# Mutating a minibinder against a Pedobacter DinB-like protein

The surface covered by this binder was a helical patch, with exposed hydrophobic side chains set among charged ones. It belonged to a DinB-like domain-containing protein from Pedobacter, and the sequence used may be just one domain of that protein.

Target sequence: MESKLDWGVIKELKQSIYGDAWHGPSILQQLQFVEPSFAFKYRFFPSHSIAEIVLHLVAWTEEVNSRLLGAVAKQPVLGDWPTVENSFPTLNTQPNLVWDKIKFDCQVSLSELVRVVEQLSPLDWVQPVQEELPVTQPMSKEELLYGFVQHQAYHSGQIGLLIKSFTI

Starting minibinder, 85 residues: SEEELELRAIAAGLNFVEFAQKFPSPELLSSPELQRILEKVANLEPLTDEEAELFIDFAERRFGPKNPEHMKFLRSFNDVIKRKN

Computed backbone of the complex, before any changes:
């Protein structure tokens, strides 16, 4: 039986997804407080709705997953900030189903990332991310995952403020 | 309502197929039969009883233990499609 090292970043990742995260509620816990009635709304200082922030997280979750599997680092296919319209070209008149789909995509992309992360060996974690152009000190896969966890915490903060803005 | 539950069952099928095709497993990549079944689900085509069994078994293996509520709606997908055709 292979002993799988419990890298600290793997624990941090799982906590950021499922809870209890150091900073507060995990991303999936937080999304349970979002109603379809305000998930697509823009607020005080918004360039993005909650739905757009979650689509952004999904896009980067998928890109990070690809990099961990050895793909060359690229911008996400739908761009850094996918819109609801670009993600769902035939806009549904049922916002509950669209919001459910966005939450589903978030949950399954994160679950897939955890599955991939748990299959990586200690030697995999020290390997560099493949860059499109040569770099002198490429980022390791471990460093990539730490960055991803920080990115989730950053956007969890934005989502938290938006939730409060619609519940006051 | 019955209509809301039916829509959720349809969505469960479509969402799973999108997931499975976005993150194809070795099992899916090696099985033209599963690939064809997933295409039928994506097109909202009814499955035979045998195809439905293969579909649900594949989904259970692929993500079922971590997604029990999704599997609940997915199990009713084919019955809903058959009733609408």
């Amino acid at each position: 039986m292979e002993s799988k090292l419990d890298w600290g970043v793997i624990k941090e990742l799982k906590q950021s997804i499922y809870g209890d995260a150091w900073h507060g509620p995990s991303i999936l816990q937080q999304l349970q407080f979002v109603e379809p009635s305000f998930a697509f709304k823009y607020r005080f200082f918004p360039s993005h709705s909650i739905a757009e922030i979650v689509l952004h997280l999904v896009a980067w979750t998928e890109e990070v997953n690809s990099r961990l599997l050895g793909a060359v680092a690229k911008q996400p296919v739908l761009g850094d900030w996918p819109t609801v319209e670009n993600s769902f070209p035939t806009l549904n008149t049922q916002p509950n189903l669209v919001w459910d789909k966005i939450k589903f995509d978030c949950q399954v992309s994160l679950s897939e990332l955890v599955r991939v992360v748990e299959q990586l060996s200690p030697l995999d974690w020290v390997q560099p991310v493949q860059e499109e152009l040569p770099v002198t000190q490429p980022m390791s896969k471990e460093e990539l995952l730490y960055g991803f966890v920080q990115h989730q915490a950053y956007h969890s903060g934005q989502i938290g403020l938006l939730i409060k803005s619609f519940t006051i | 309502s019955e209509e809301e539950l039916e829509l959720r069952a349809i969505a469960a099928g479509l969402n799973f197929v999108e997931f499975a095709q976005k993150f194809p497993s070795p099992e899916l990549l090696s099985s033209p039969e599963l690939q064809r079944i997933l295409e039928k689900v994506a097109n909202l085509e009814p499955l035979t009883d045998e195809e439905a069994e293969l579909f649900i078994d594949f989904a259970e293996r692929r993500f079922g233990p971590k997604n029990p509520e999704h599997m609940k709606f997915l199990r009713s997908f084919n019955d809903v499609i058959k009733r609408k055709n």

All structures and outcomes here were computed, not measured. Each variant was built from, and compared with, the best design up to that point, which I call the parent sequence. Mutations always refer to the binder.

At the start, binder helix 1 lay across the target's K101, F104 and V108, while helices 4 and 5 also reached F104. Salt bridges joined the binder's E18, K22 and R62 to the target's K101, E62 and E112, respectively.

## F19->E, F23->L and F63->A

Swapping in F19->E, F23->L and F63->A left a far weaker predicted binder, with no reliable placement on the target. In the parent sequence, F19 in helix 1 and F63 in helix 4 had both rested against the target's F104 and V108, and F23, in a loop, against its E112. Bringing a carboxylate to a hydrophobic patch is usually costly, so F19->E was a plausible culprit, but the loss of the other rings could also have mattered.

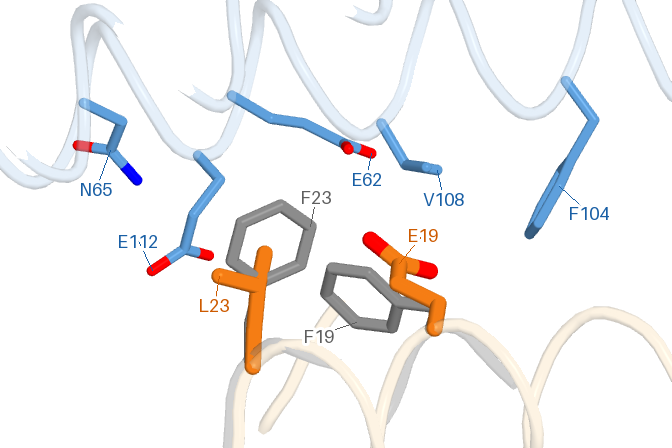
F19->E and F23->L laid onto the parent's pose near target F104, V108 and E112, with old side chains gray, new ones orange and target residues blue. In every panel, a dashed line is a polar contact in that particular model; the text follows the consensus of the predictions, so the two can differ.

## F63->V

Bearing F63->V alone, the binder was predicted to bind more strongly. Where the phenylalanine had pressed against the target's F104 and V108, valine only grazed those residues and Q107. New contacts appeared elsewhere: binder E4 hydrogen-bonded to target N96, and binder K66 met target Y18, although binder E69 also came near the like-charged target D100. The smaller side chain may have let the rest of the binder settle better. This variant became the parent sequence.

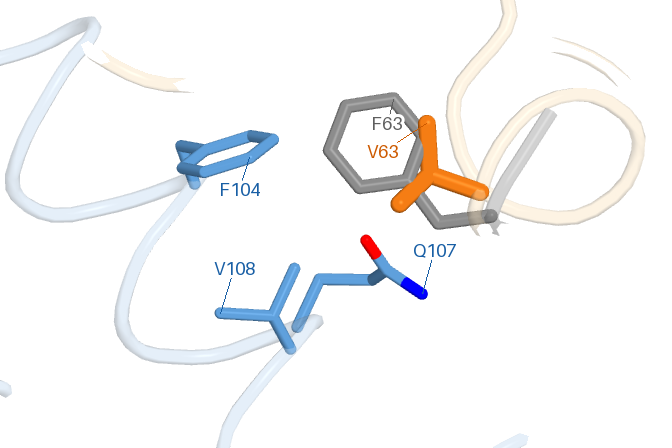
F63->V beside target F104, Q107 and V108, with the old binder laid onto the new pose.

## N15->M, K22->E and E69->D

For predicted binding, the combination of N15->M, K22->E and E69->D was very detrimental. Methionine in helix 1 kept the asparagine's contacts with target K101 and F104. In helix 5, D69 kept the salt bridge to target K103 and no longer sat close to D100.

Reversing the charge at position 22, however, removed the salt bridge to target E62 and left the new glutamate without a stable partner. The binder also shifted, and its L7 came off target L97. The broken bridge was the most obvious suspect, though it was never tested alone.

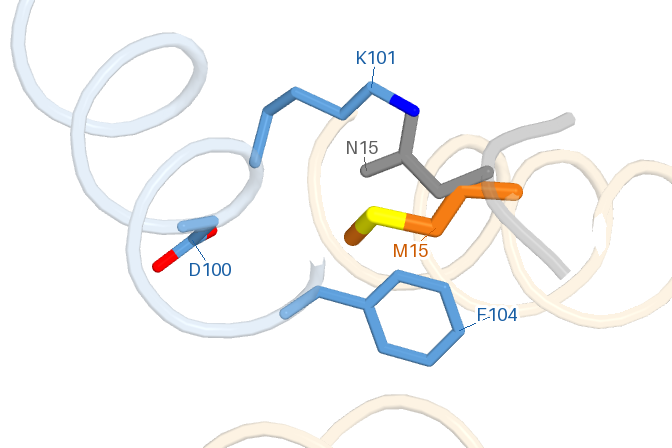
N15->M with target D100, K101 and F104.

## V63->F and E69->R

The next variant carried V63->F and E69->R, and the outcome was a steep decline in predicted binding. The restored phenylalanine leaned on target F104, but binder K66 lost target Y18, the contact that had arrived with valine. Binder K22 lay more closely against target E62, while binder E18 approached the like-charged D105.

Arginine at 69 gave up the salt bridge to target K103 and found no lasting replacement, as might be expected of a positive charge near a lysine. Both mutations could have contributed, and V63 stayed in the parent sequence.

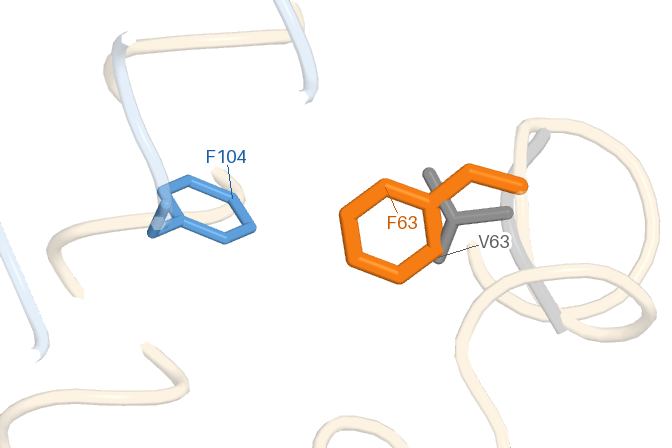
V63->F next to target F104, with the old binder laid onto the new pose.

## E4->Q, R8->G and R62->I

Introducing E4->Q, R8->G and R62->I made the binder much weaker in the prediction, and its position became uncertain. In helix 1, E4 had hydrogen-bonded to target N96, and R8 had lain against target L97 while pairing with D100. In helix 4, R62 had paired with target E112. Neither glycine nor isoleucine can form a salt bridge, and glycine also tends to destabilize helices, so there were several possible causes.

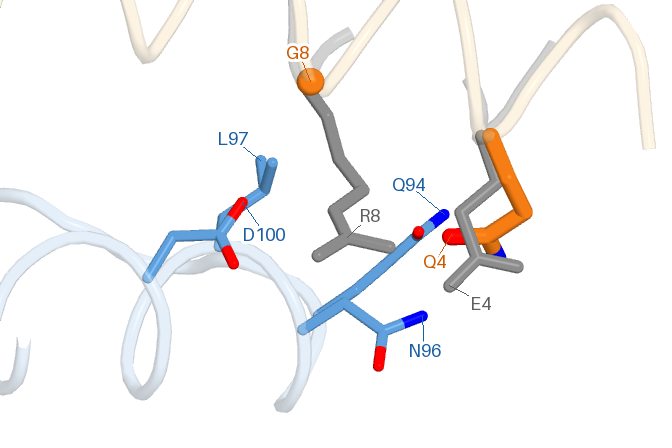
R8->G and E4->Q laid onto the parent's pose near target N96, L97 and D100.

## A11->S and F16->Y

With A11->S and F16->Y, the binder was predicted to hold the target more tightly. Each mutation added a hydroxyl group to helix 1. Serine skimmed target L97 just as alanine had, and tyrosine made lighter contact with target F104 than phenylalanine had. These contacts did not explain the gain. Both mutations were carried into the new parent sequence.

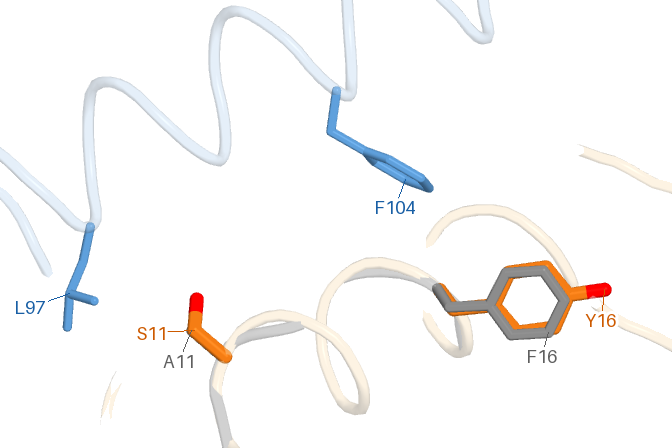
F16->Y and A11->S with target F104 and L97.

## K66->F

As far as predicted binding went, K66->F was about neutral. The lysine, in the loop between helices 4 and 5, had rested on target Y18. Phenylalanine did the same and also reached target Q107. A ring and the hydrocarbon part of a lysine can both cover a tyrosine, which may be why they were interchangeable here. The parent sequence kept K66.

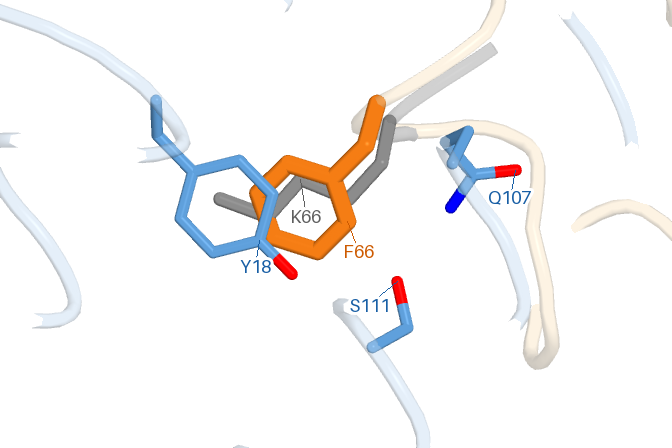
K66->F beside target Y18, Q107 and S111.

## R8->K and E18->Q

Another variant paired R8->K with E18->Q, and predicted binding fell sharply, leaving no dependable pose. Binder R8 had covered target L97 and bridged to D100, while binder E18 had bridged to target K101. Both helix 1 mutations look conservative. But lysine lacks arginine's flat guanidinium group with its several hydrogen bond donors, and glutamine keeps glutamate's shape without its charge. Either difference might have been responsible.

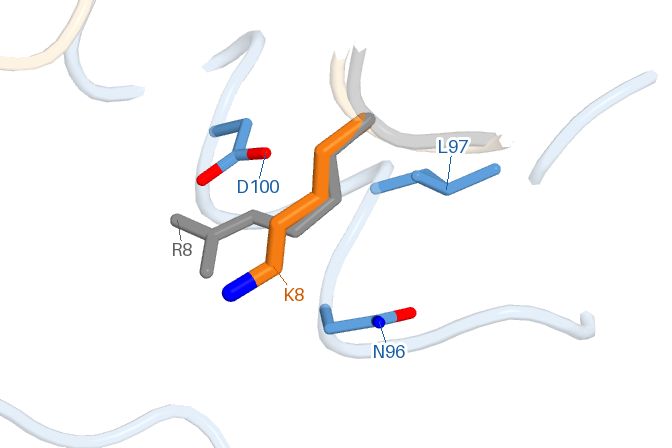
R8->K laid onto the parent's pose near target N96, L97 and D100.

## E18->D and R62->K

Swapping in E18->D and R62->K gave a weaker predicted binder. The shorter aspartate still bridged to target K101, but it also sat near the negative target D105. Lysine at 62 failed to hold the bridge that arginine had made to target E112. Both charges were preserved, which suggested that reach and geometry mattered too. The parent sequence was unchanged.

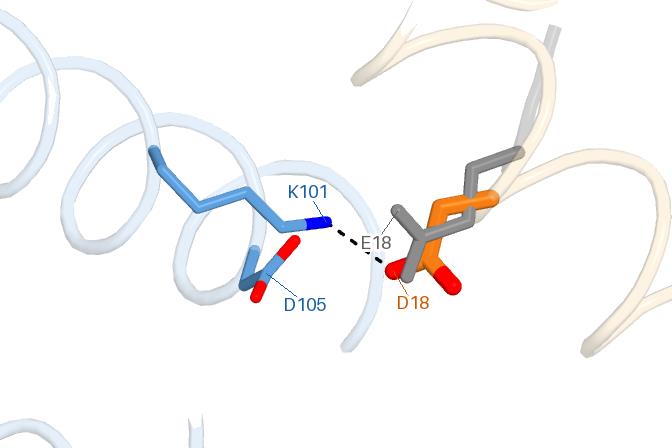
E18->D with target K101 and D105.

## E18->K and F23->I

Carrying E18->K and F23->I, the binder was expected to bind far less strongly, and it could not be placed with confidence. The first mutation put a positive charge where glutamate had paired with target K101, probably turning attraction into repulsion. The second replaced the flat ring lying on target E112 with a smaller, branched side chain. Their separate effects were unknown.

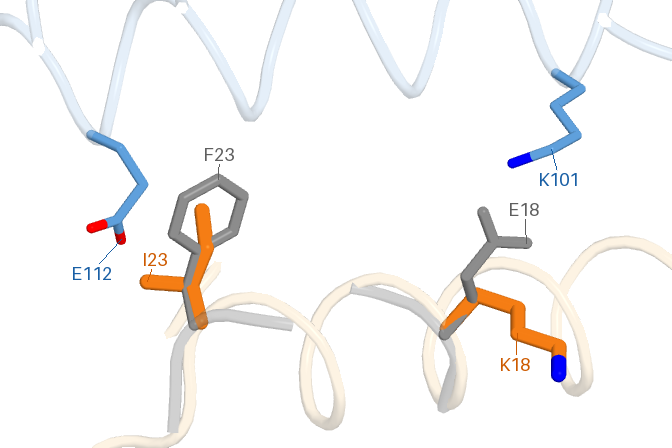
E18->K and F23->I laid onto the parent's pose near target K101 and E112.

## L7->I and K66->R

In the prediction, L7->I together with K66->R was strongly detrimental. Isoleucine in helix 1 still met target L97, and arginine in the loop still met target Y18, yet the binder as a whole moved. The retained contacts offered no explanation for so large a loss, and the variant was dropped.

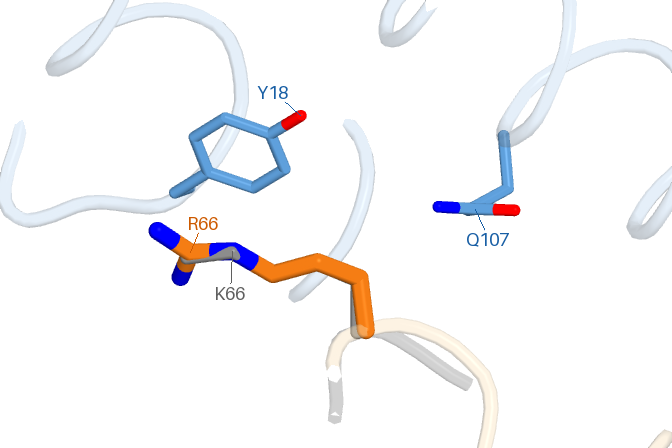
K66->R beside target Y18 and Q107.

## E53->K

The single mutation E53->K brought essentially no change in predicted binding. Neither glutamate nor lysine at this helix 4 position made persistent contact with the target, which probably explained why a full charge reversal was tolerated. The parent sequence kept E53.

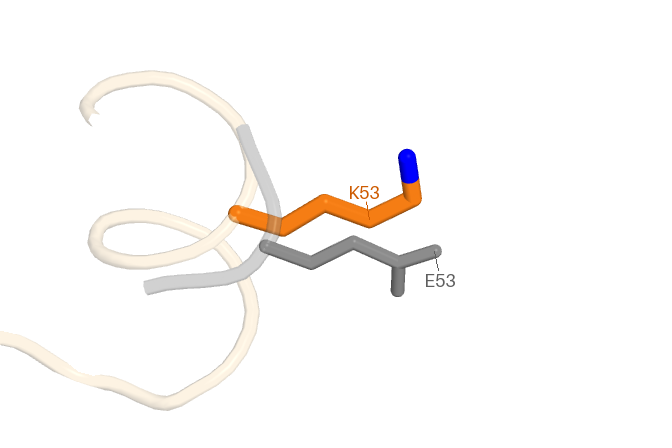
E53->K, with no target residue close enough to be drawn.

## F19->L and F23->M

Putting in F19->L and F23->M left a much weaker predicted binder. Binder F19 had spanned the target's F104, V108 and E112, whereas leucine reached only F104 and V108. Methionine at 23 kept the contact with E112. Both replacements were hydrophobic, so greasiness alone was apparently not enough, and the broad face of one or both rings seemed to matter.

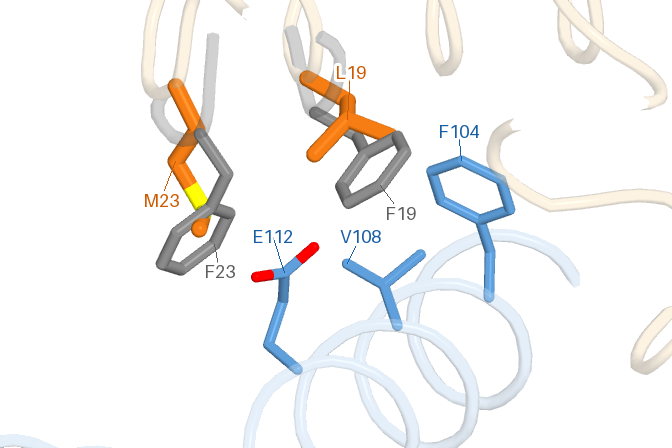
F19->L and F23->M against target F104, V108 and E112.

## N15->H and F23->Y

Bearing N15->H and F23->Y, the binder was modelled as binding less strongly. Histidine kept the asparagine's contacts with target K101 and F104 and extended to D100, while tyrosine stayed against target E112. Extra bulk at either position may have fitted poorly, but the contacts showed no clear cause. Neither mutation was kept.

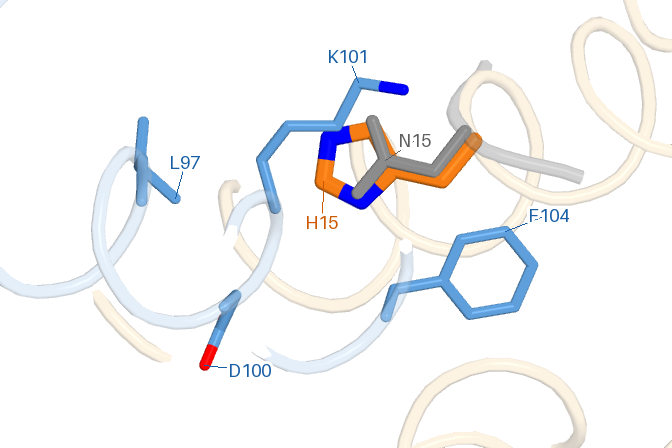
N15->H with target L97, D100, K101 and F104.

## L7->A

On its own, L7->A was highly detrimental to predicted binding, and no trustworthy pose emerged. Binder L7 had sat against target L97 near the start of helix 1. Trimming it to a methyl group may have removed hydrophobic contact that this particular parent sequence relied on.

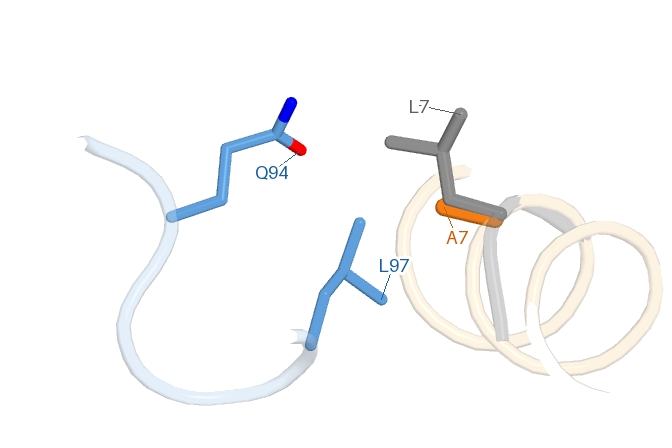
L7->A laid onto the parent's pose near target Q94 and L97.

## L7->A, Y16->F and K66->F

When L7->A was combined with Y16->F and K66->F, the outcome was an improvement in predicted binding. Alanine held the contact with target L97, F16 brushed target F104 as tyrosine had, and F66 took the lysine's place on target Y18.

L7->A alone had been very damaging and K66->F alone neutral, while Y16->F was never tried by itself. The effects therefore seemed to depend on one another, although the contacts did not reveal how. This variant became the parent sequence.

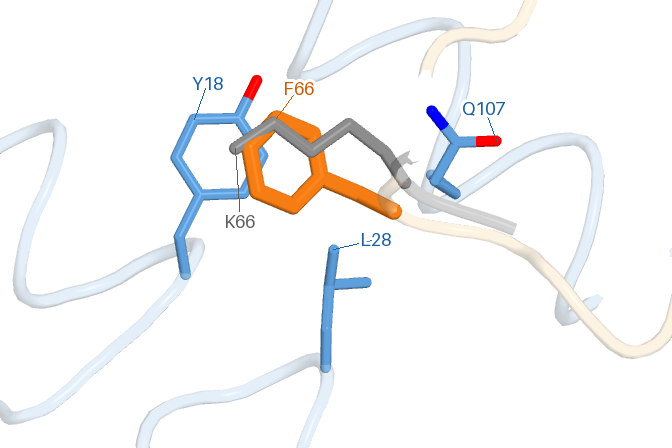
K66->F with target Y18, L28 and Q107.

## What the predictions favored for this target

That last variant was the best overall, with a confidently modelled interface and far better predicted binding than the start. It carried L7->A, A11->S, F63->V and K66->F, with position 16 back at its original phenylalanine.

Final sequence: SEEELEARAISAGLNFVEFAQKFPSPELLSSPELQRILEKVANLEPLTDEEAELFIDFAERRVGPFNPEHMKFLRSFNDVIKRKN

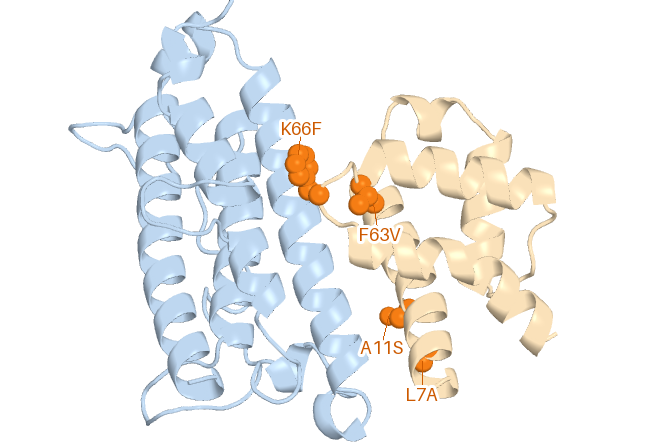
The final complex, with the target pale blue, the binder pale orange and side chains that differ from the start shown as orange spheres.

The predictions favored covering the target's F104, V108 and E112 with phenylalanines at binder positions 19 and 23, with N15 and H70 also lying against F104. At binder position 63 they preferred valine to phenylalanine, the only gain traced to a single mutation. In the final model, its backbone and binder N67 both hydrogen-bonded to target Q107. Target Y18 accepted lysine or phenylalanine at binder position 66, while alanine at 7 suited target L97 only alongside other mutations.

Around that core, the predictions favored matched charges: binder R8 with target D100, E18 with K101, K22 with target E62, R62 with E112, and E69 with K103. Most of this evidence came from combined mutations, so the weight of each position remained uncertain. With that caveat, the changes to avoid were reversing or removing those charges, shortening them as in R8->K or R62->K, and giving up the phenylalanines at 19 and 23.